# Mutating a nanobody against HPr

The target is the bacterial phosphocarrier protein HPr: MREEQVTIKDEFGMHLRSIMSLVEVAKSFKSEIVVQFGDEIADGKSPWALLALGIIAGSKITLRAEGDDENEAMAKLLQLAENNFIRPEESPK

The starting nanobody, numbered sequentially like the target, is: QVQLVESGGGLVQPGRSLRLSCAASGYTFRFLTMAWYRQAPGKQRELVASISFEGSTDYADSVKGRFTISRDNGKNTVYLQMNSLKPEDTAVYYCNVGGRFYWGQGTQVTVSS

Predicted complex (target, then binder):
């Protein structure tokens, strides 16, 4: 299992774009992925579960990945978080 | 840190009912799929029932119509109502949350005359 903590820097927290970017990356891996915010844990491949968490700006969240490709999954998720959940295709400007 | 504690197992006669409970502690799991698995001696662990956070359920064919999974997010708990129990339902029943992440220690269910 891989586990890493990240801080949400977007001034609006995690909104639909950020959530869909996370879900798209997470779904590209076979590993199970969960997101913890406070005392809540949500399925990282479920847009609805992540929206329901209500992650706000400046929050710390914990990402967990477990599976055969967990290291690759975590690396991509951390890269995504470093880029404020903007995928390369979303930032050509 | 995370603990899943199953309860409600025991020895019952065929045709009777049991209700299993699994109380989760450490974190709130209301946004994860919860499930029950079982493992009989010498057999592989098999999915019995699952319930998504939206309430969608799925059942193994062998238990459809007899077993009902439900959840109470206020109590951080998942339940399995087992009706019309058969000897072939004898197994250790395991609570599961989040697919690969969280498992209970198991509770024995024995259906015998």
């Amino acid at each position: 299992m891989r586990e890493e903590q990240v801080t949400i820097k977007d001034e609006f927290g995690m909104h639909l774009r950020s959530i869909m970017s996370l879900v798209e990356v997470a779904k590209s891996f076979k590993s199970e992925i969960v997101v913890q915010f406070g005392d809540e844990i949500a399925d990282g491949k479920s847009p609805w579960a992540l929206l329901a968490l209500g992650i706000i700006a400046g929050s710390k969240i914990t990402l967990r990945a477990e599976g055969d490709d967990e290291n690759e999954a975590m690396a991509k998720l951390l890269q995504l978080a470093e880029n404020n959940f903007i995928r390369p295709e979303e930032s050509p400007k | 840190q995370v603990q899943l504690v199953e309860s409600g197992g025991g020895l019952v006669q065929p045709g009777r009912s049991l209700r299993l409970s699994c109380a989760a502690s450490g974190y709130t799991f209301r946004f994860l799929t919860m499930a029950w698995y079982r493992q009989a001696p010498g057999k592989q662990r098999e999915l019995v029932a699952s319930i998504s956070f939206e309430g969608s359920t799925d059942y193994a064919d062998s238990v459809k119509g007899r077993f009902t999974i439900s959840r109470d997010n206020g109590k951080n708990t998942v339940y399995l109502q087992m009706n019309s129990l058969k000897p072939e339902d004898t197994a250790v029943y395991y609570c599961n949350v989040g697919g690969r992440f969280y498992w209970g220690q198991g509770t024995q269910v024995t259906v015998s005359s």

All structures and outcomes here are predictions from a model, and none has been checked by experiment.

## 1. F53N

F53N, applied to the starting nanobody, is predicted to bind HPr about equally well. In CDR2, F53 lies against the target's helix residues W48 and A49, whereas asparagine only grazes them and nearby S46. Binder R100 also loses contact with target E32. The aromatic packing seems dispensable here, and the starting design remains the current lead.

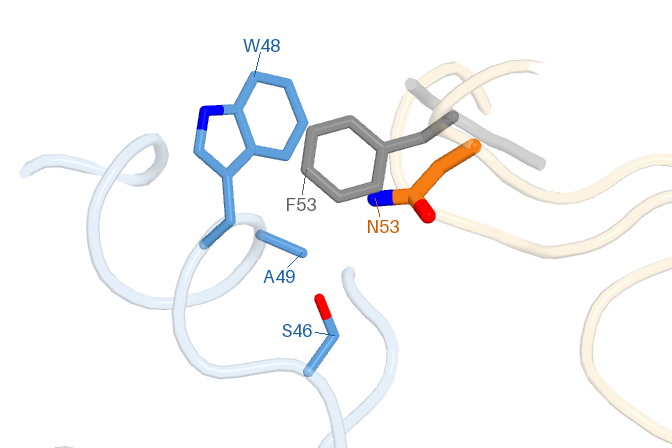
F53N near target S46, W48 and A49, with the old side chain gray, the new one orange and target residues blue. These views use one predicted model apiece and draw its polar contacts as dashes; the text counts only contacts that most of the models share.

## 2. F31S, L32N, F101I

Set against the current lead, the F31S/L32N/F101I variant shows inferior predicted binding. The model cannot place it reliably. In CDR1, F31 covers target A42, A49, A52 and L53, and L32 meets I41, A42 and D43. In CDR3, F101 rests on target M1 and the strand segments E32–V34 and R64–E66. Shrinking all three, and making two polar, probably sacrifices hydrophobic burial.

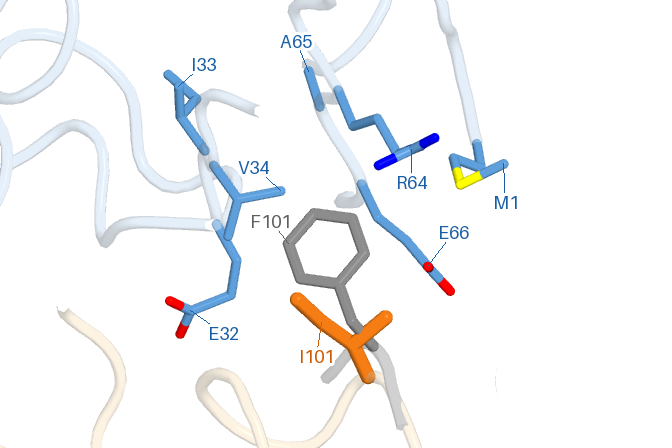
F101I overlaid on the earlier pose, with target M1, E32–V34 and R64–E66.

## 3. F29L, F31M, Y102S

Modelling F29L, F31M and Y102S together suggests poorer binding, with no dependable docked structure. Binder F29 brushes target I41, Y102 leans on it, and F31 reaches the target helix. Three rings go at once, so the loss cannot be assigned to any one.

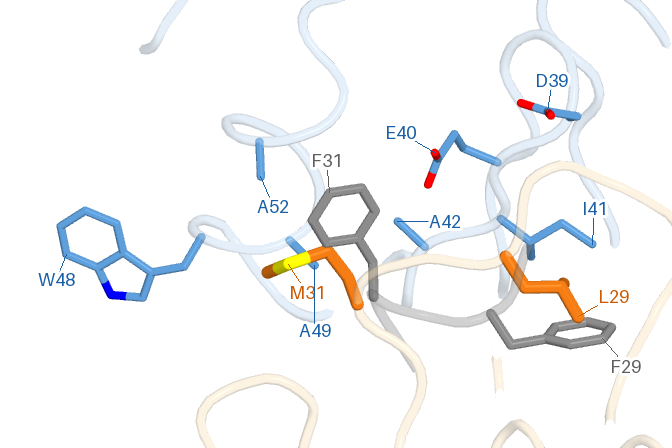
F31M and F29L overlaid on the earlier pose, with target D39–A42, W48, A49 and A52.

## 4. L32H, F101W, Y102D

The predicted binding call for L32H/F101W/Y102D is a loss. Its placement is uncertain. Binder L32 and Y102 both touch target I41, a nonpolar partner that may suit histidine and aspartate poorly. Tryptophan could also be too large for the site F101 fills.

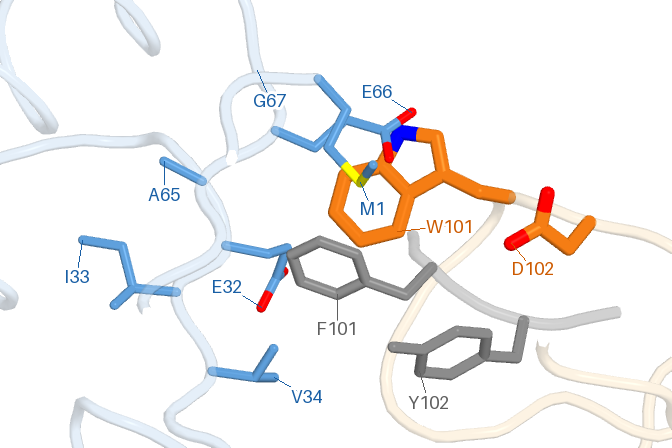
F101W and Y102D overlaid on the earlier pose, with target M1, E32–V34 and A65–G67.

## 5. Y27L, T28R, R100K

Y27L, T28R, R100K — predicted call: much better. In CDR1, L27 keeps the tyrosine's contacts with target Q36, D39 and I41. R28 preserves the backbone hydrogen bonds to D39 and I41 and now packs against D39 as well as E40. In CDR3, K100 adds a backbone hydrogen bond to target E32 and reaches E66.

An extra positive charge beside acidic residues plausibly helps, although no new salt bridge appears and no change is tested alone. This mutant becomes the current lead.

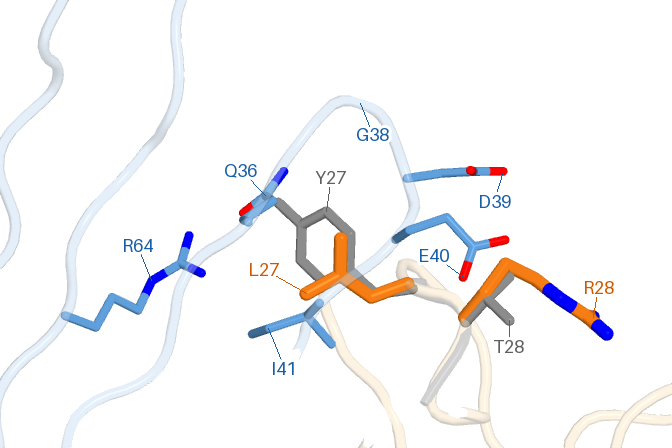
Y27L and T28R with target Q36, G38–I41 and R64.

## 6. L27G, F31V, L32R

Honestly, the L27G/F31V/L32R mutant looks like a big step backward in the model. No trustworthy complex emerges. Glycine removes the side chain lying on target Q36, D39 and I41, and valine has less reach toward the helix. Arginine puts a charge where L32 now touches target V34 as well as I41–D43, a largely nonpolar spot.

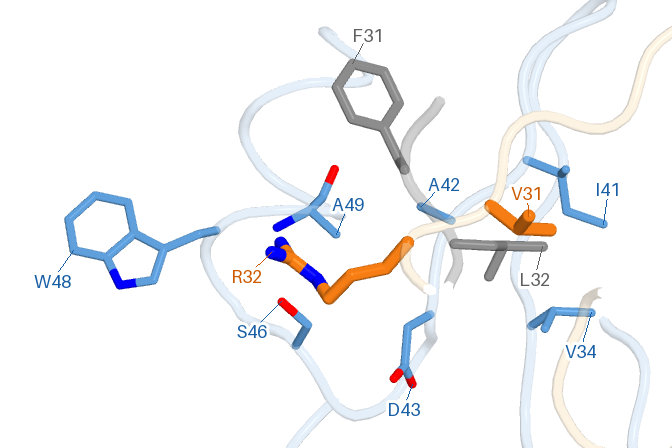
L32R and F31V overlaid on the earlier pose, with target V34, I41–D43, S46, W48 and A49.

## 7. G98E, G99D, F101H

G98E, G99D and F101H yield a far looser predicted binder, whose position stays unresolved. The two CDR3 glycines sit just beside target E32, so acids there may be repelled or may strain the loop. Histidine also offers a smaller, more polar ring than F101.

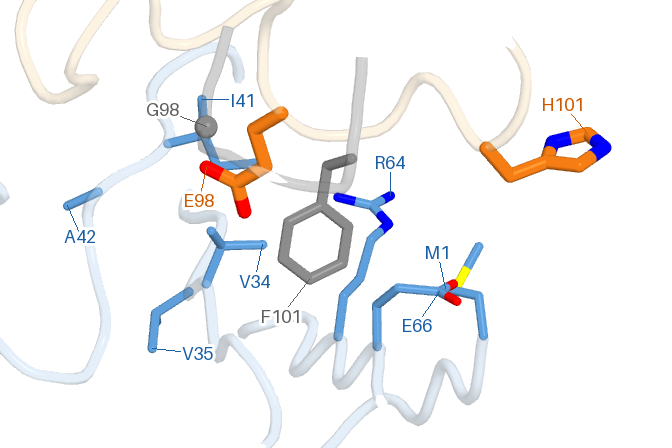
F101H and G98E overlaid on the earlier pose, with target M1, V34, V35, I41, A42, R64 and E66.

## 8. L32V, F53G, F101Y

The L32V/F53G/F101Y variant is compared with the current lead, and its computed binding is far inferior. It finds no convincing fit. Valine shortens the side chain on target V34 and I41, glycine removes the ring on W48 and A49, and tyrosine adds a hydroxyl to the closely surrounded F101. Any of these could contribute.

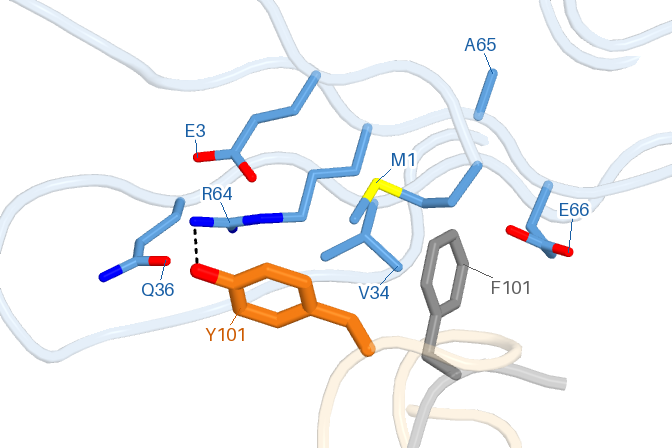
F101Y with target M1, E3, V34, Q36 and R64–E66.

## 9. K100Q, F101Y, Y102F

Modelling K100Q, F101Y and Y102F suggests much poorer binding, without a reliable pose. Glutamine removes the positive charge near target E32 and E66. Phenylalanine lacks the hydroxyl with which the current lead's Y102 probably makes its hydrogen bond to target R64. F101Y appears in a second large loss, but again with other changes.

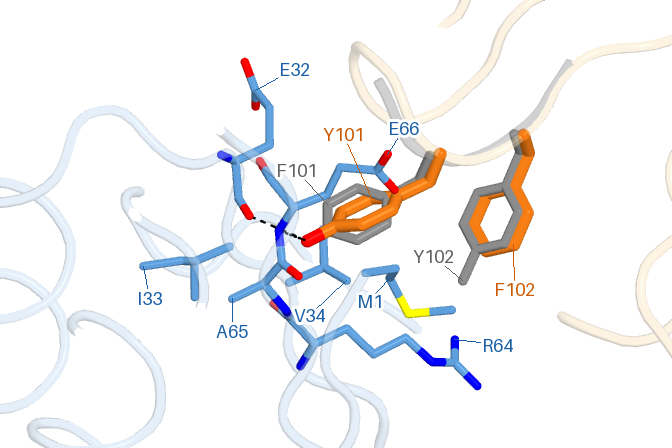
F101Y and Y102F with target M1, E32–V34 and R64–E66.

## 10. L27N, F31I, L32M

For L27N/F31I/L32M, the predicted call is a large loss. The docking is unsettled. Asparagine makes the binder's contact with target I41 more polar. Positions 31 and 32 stay hydrophobic, so side-chain shape may matter around target A42, though L27N alone could be responsible.

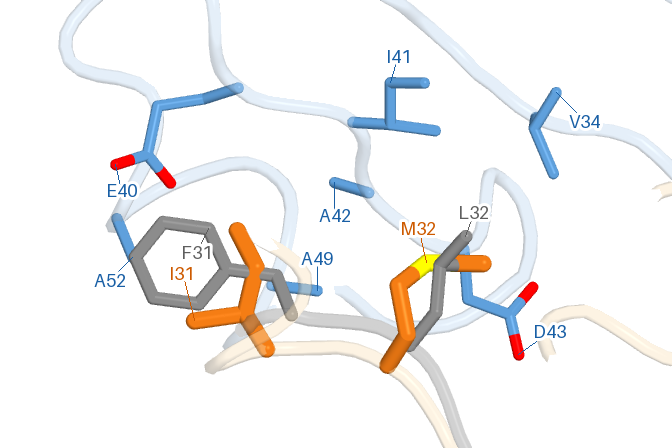
F31I and L32M with target V34, E40–D43, A49 and A52.

## 11. F53N

F53N, now on the current lead — predicted call: much worse. The ring on target W48 and A49 goes, and the model no longer settles on a complex. The same change was neutral in the starting design, so its effect appears to depend on background. The contacts do not show why.

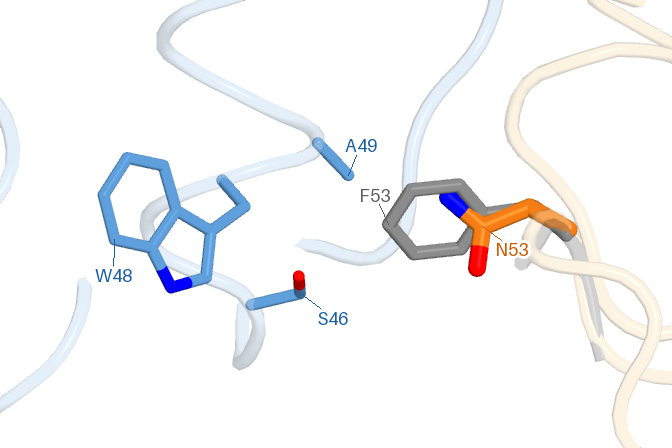
F53N overlaid on the earlier pose, with target S46, W48 and A49.

## 12. L32Y

Frankly, the L32Y mutant looks like a major setback for predicted binding. It has no credible placement. This single change isolates binder L32, which nestles among target V34, I41, A42 and D43. A bulky, rigid tyrosine probably does not fit there. Since smaller and polar replacements also appear only in losing mutants, the site seems to suit leucine's shape.

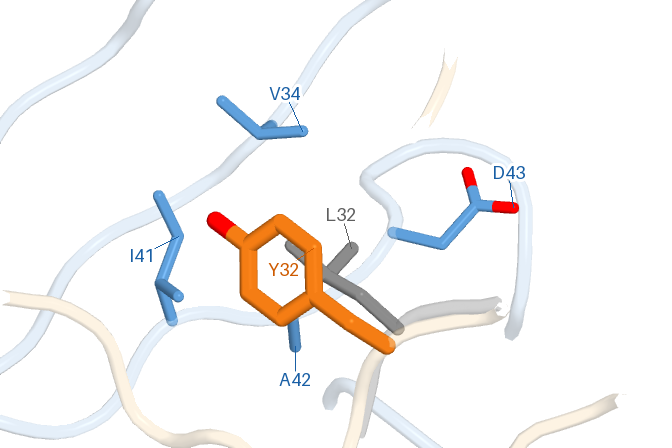
L32Y overlaid on the earlier pose, with target V34 and I41–D43.

## 13. F31L, M34K, F53N

F31L, M34K and F53N, applied together, yield a tighter predicted binder. L31 keeps the contacts with target A42, A49, A52 and L53, adds W48, and makes a backbone hydrogen bond to D43, as F31 did in the starting design. N53 touches W48 but leaves A49. Binder position 34 has no lasting target contact before or after, and Y102 loses its hydrogen bond to target R64.

Leucine may seat better against the helix and offset the missing F53 ring, but its share is not isolated. This mutant becomes the current lead.

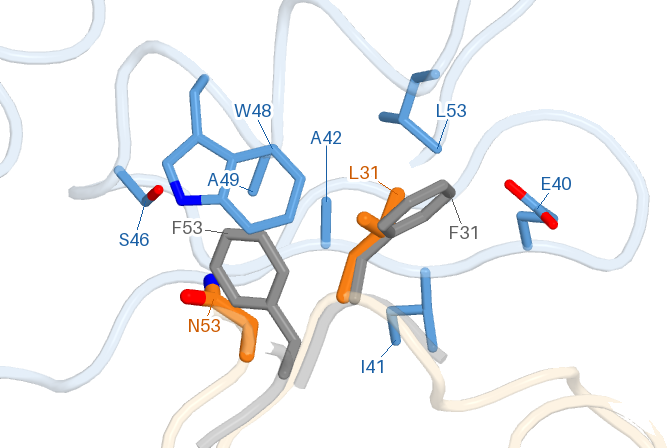
F31L and F53N with target E40–A42, S46, W48, A49 and L53.

## 14. D58N

Next to the current lead, the D58N variant is indistinguishable in predicted binding. Neither side chain at this CDR2 position holds a contact with HPr, which probably explains the tie. Binder Y102 regains its hydrogen bond to target R64 without evident benefit. D58 stays.

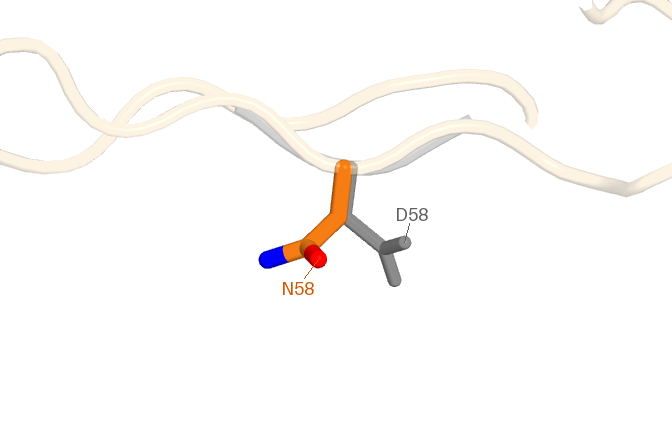
D58N, with no target residue close enough to draw.

## 15. R28Y, F29W, E54M

Modelling R28Y, F29W and E54M suggests far poorer binding, and the arrangement is left in doubt. Tyrosine removes the positive charge beside target D39 and E40. Tryptophan enlarges F29, which now packs on target I41, and may crowd the nearby backbone pairing. Binder E54 only skims target S46 and W48, so its role is unclear.

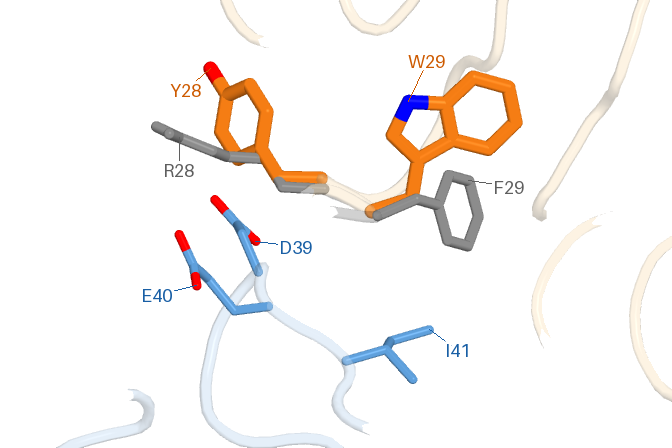
R28Y and F29W with target D39–I41.

## 16. L27D, F29Y, R30N

The computed call for L27D/F29Y/R30N is a large loss. No firm binding mode is found. Aspartate brings negative charge toward target D39, asparagine cannot keep R30's salt bridge to E40, and tyrosine adds a hydroxyl near I41. Poorer charge matching is a likely contributor.

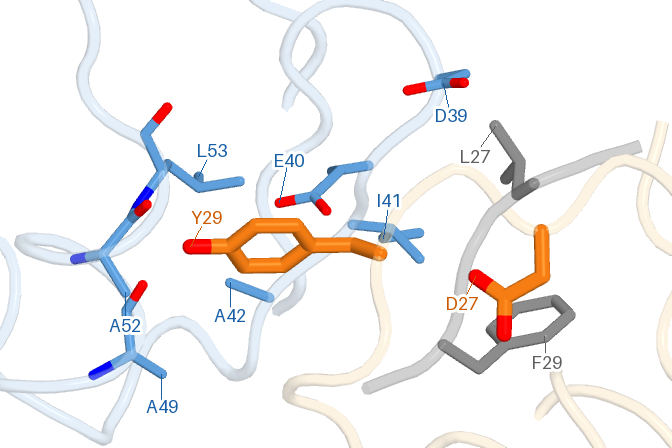
L27D and F29Y overlaid on the earlier pose, with target D39–A42, A49, A52 and L53.

## 17. F29V

F29V — predicted call: better. Binder F29 packs against target I41, while valine hardly reaches it, so added contact does not explain the gain. A small, β-branched residue may help CDR1 lie along the target strand. This mutant becomes the current lead.

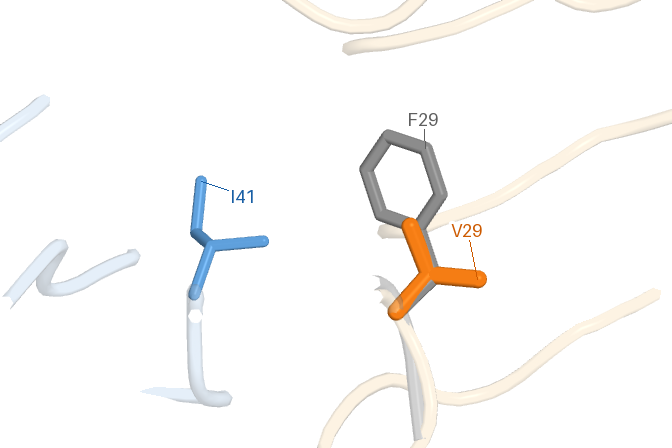
F29V beside target I41.

## What HPr wants from a binder

The best design carries Y27L, T28R, F29V, F31L, M34K, F53N and R100K. Its interface is confidently modelled, and it is predicted to bind far better than the start.

Its sequence is: QVQLVESGGGLVQPGRSLRLSCAASGLRVRLLTKAWYRQAPGKQRELVASISNEGSTDYADSVKGRFTISRDNGKNTVYLQMNSLKPEDTAVYYCNVGGKFYWGQGTQVTVSS

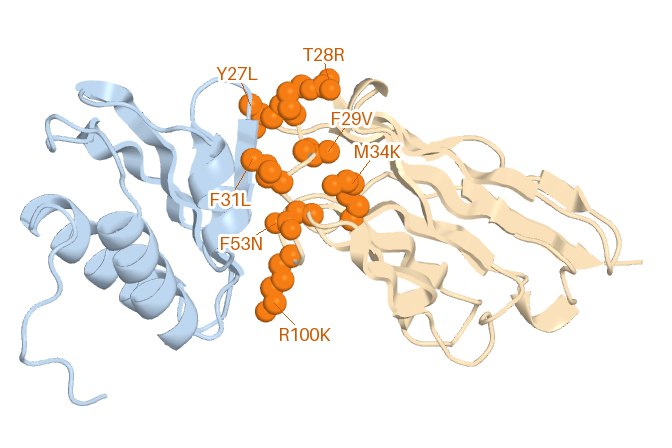
The final complex, with HPr pale blue, the nanobody pale orange and side chains that differ from the start as orange spheres.

The predictions favor a CDR1 that pairs with the target's backbone, through binder position 28 to D39 and I41 and position 31 to D43. Medium-sized hydrophobic side chains suit the surrounding surface: L27 on target Q36, D39 and I41, L31 on A42 and the helix, and L32 on V34 and I41–D43. Valine is preferred to phenylalanine at binder position 29.

In CDR3, the predictions favor keeping F101 across target M1, E32–V34 and R64–E66, with Y102 on I41. Positive side chains suit the acidic borders: R28 by target D39 and E40, R30 in a salt bridge with E40, and K100 by E32 and E66. Binder N53 hydrogen-bonds to target S46 in the final model, but its value depends on the rest of the sequence.

The clearest thing to avoid is tyrosine at binder position 32. The predictions also argue against replacing F101, making the hydrophobic contacts polar, or adding acids near target E32 and D39, though that evidence comes only from combined changes.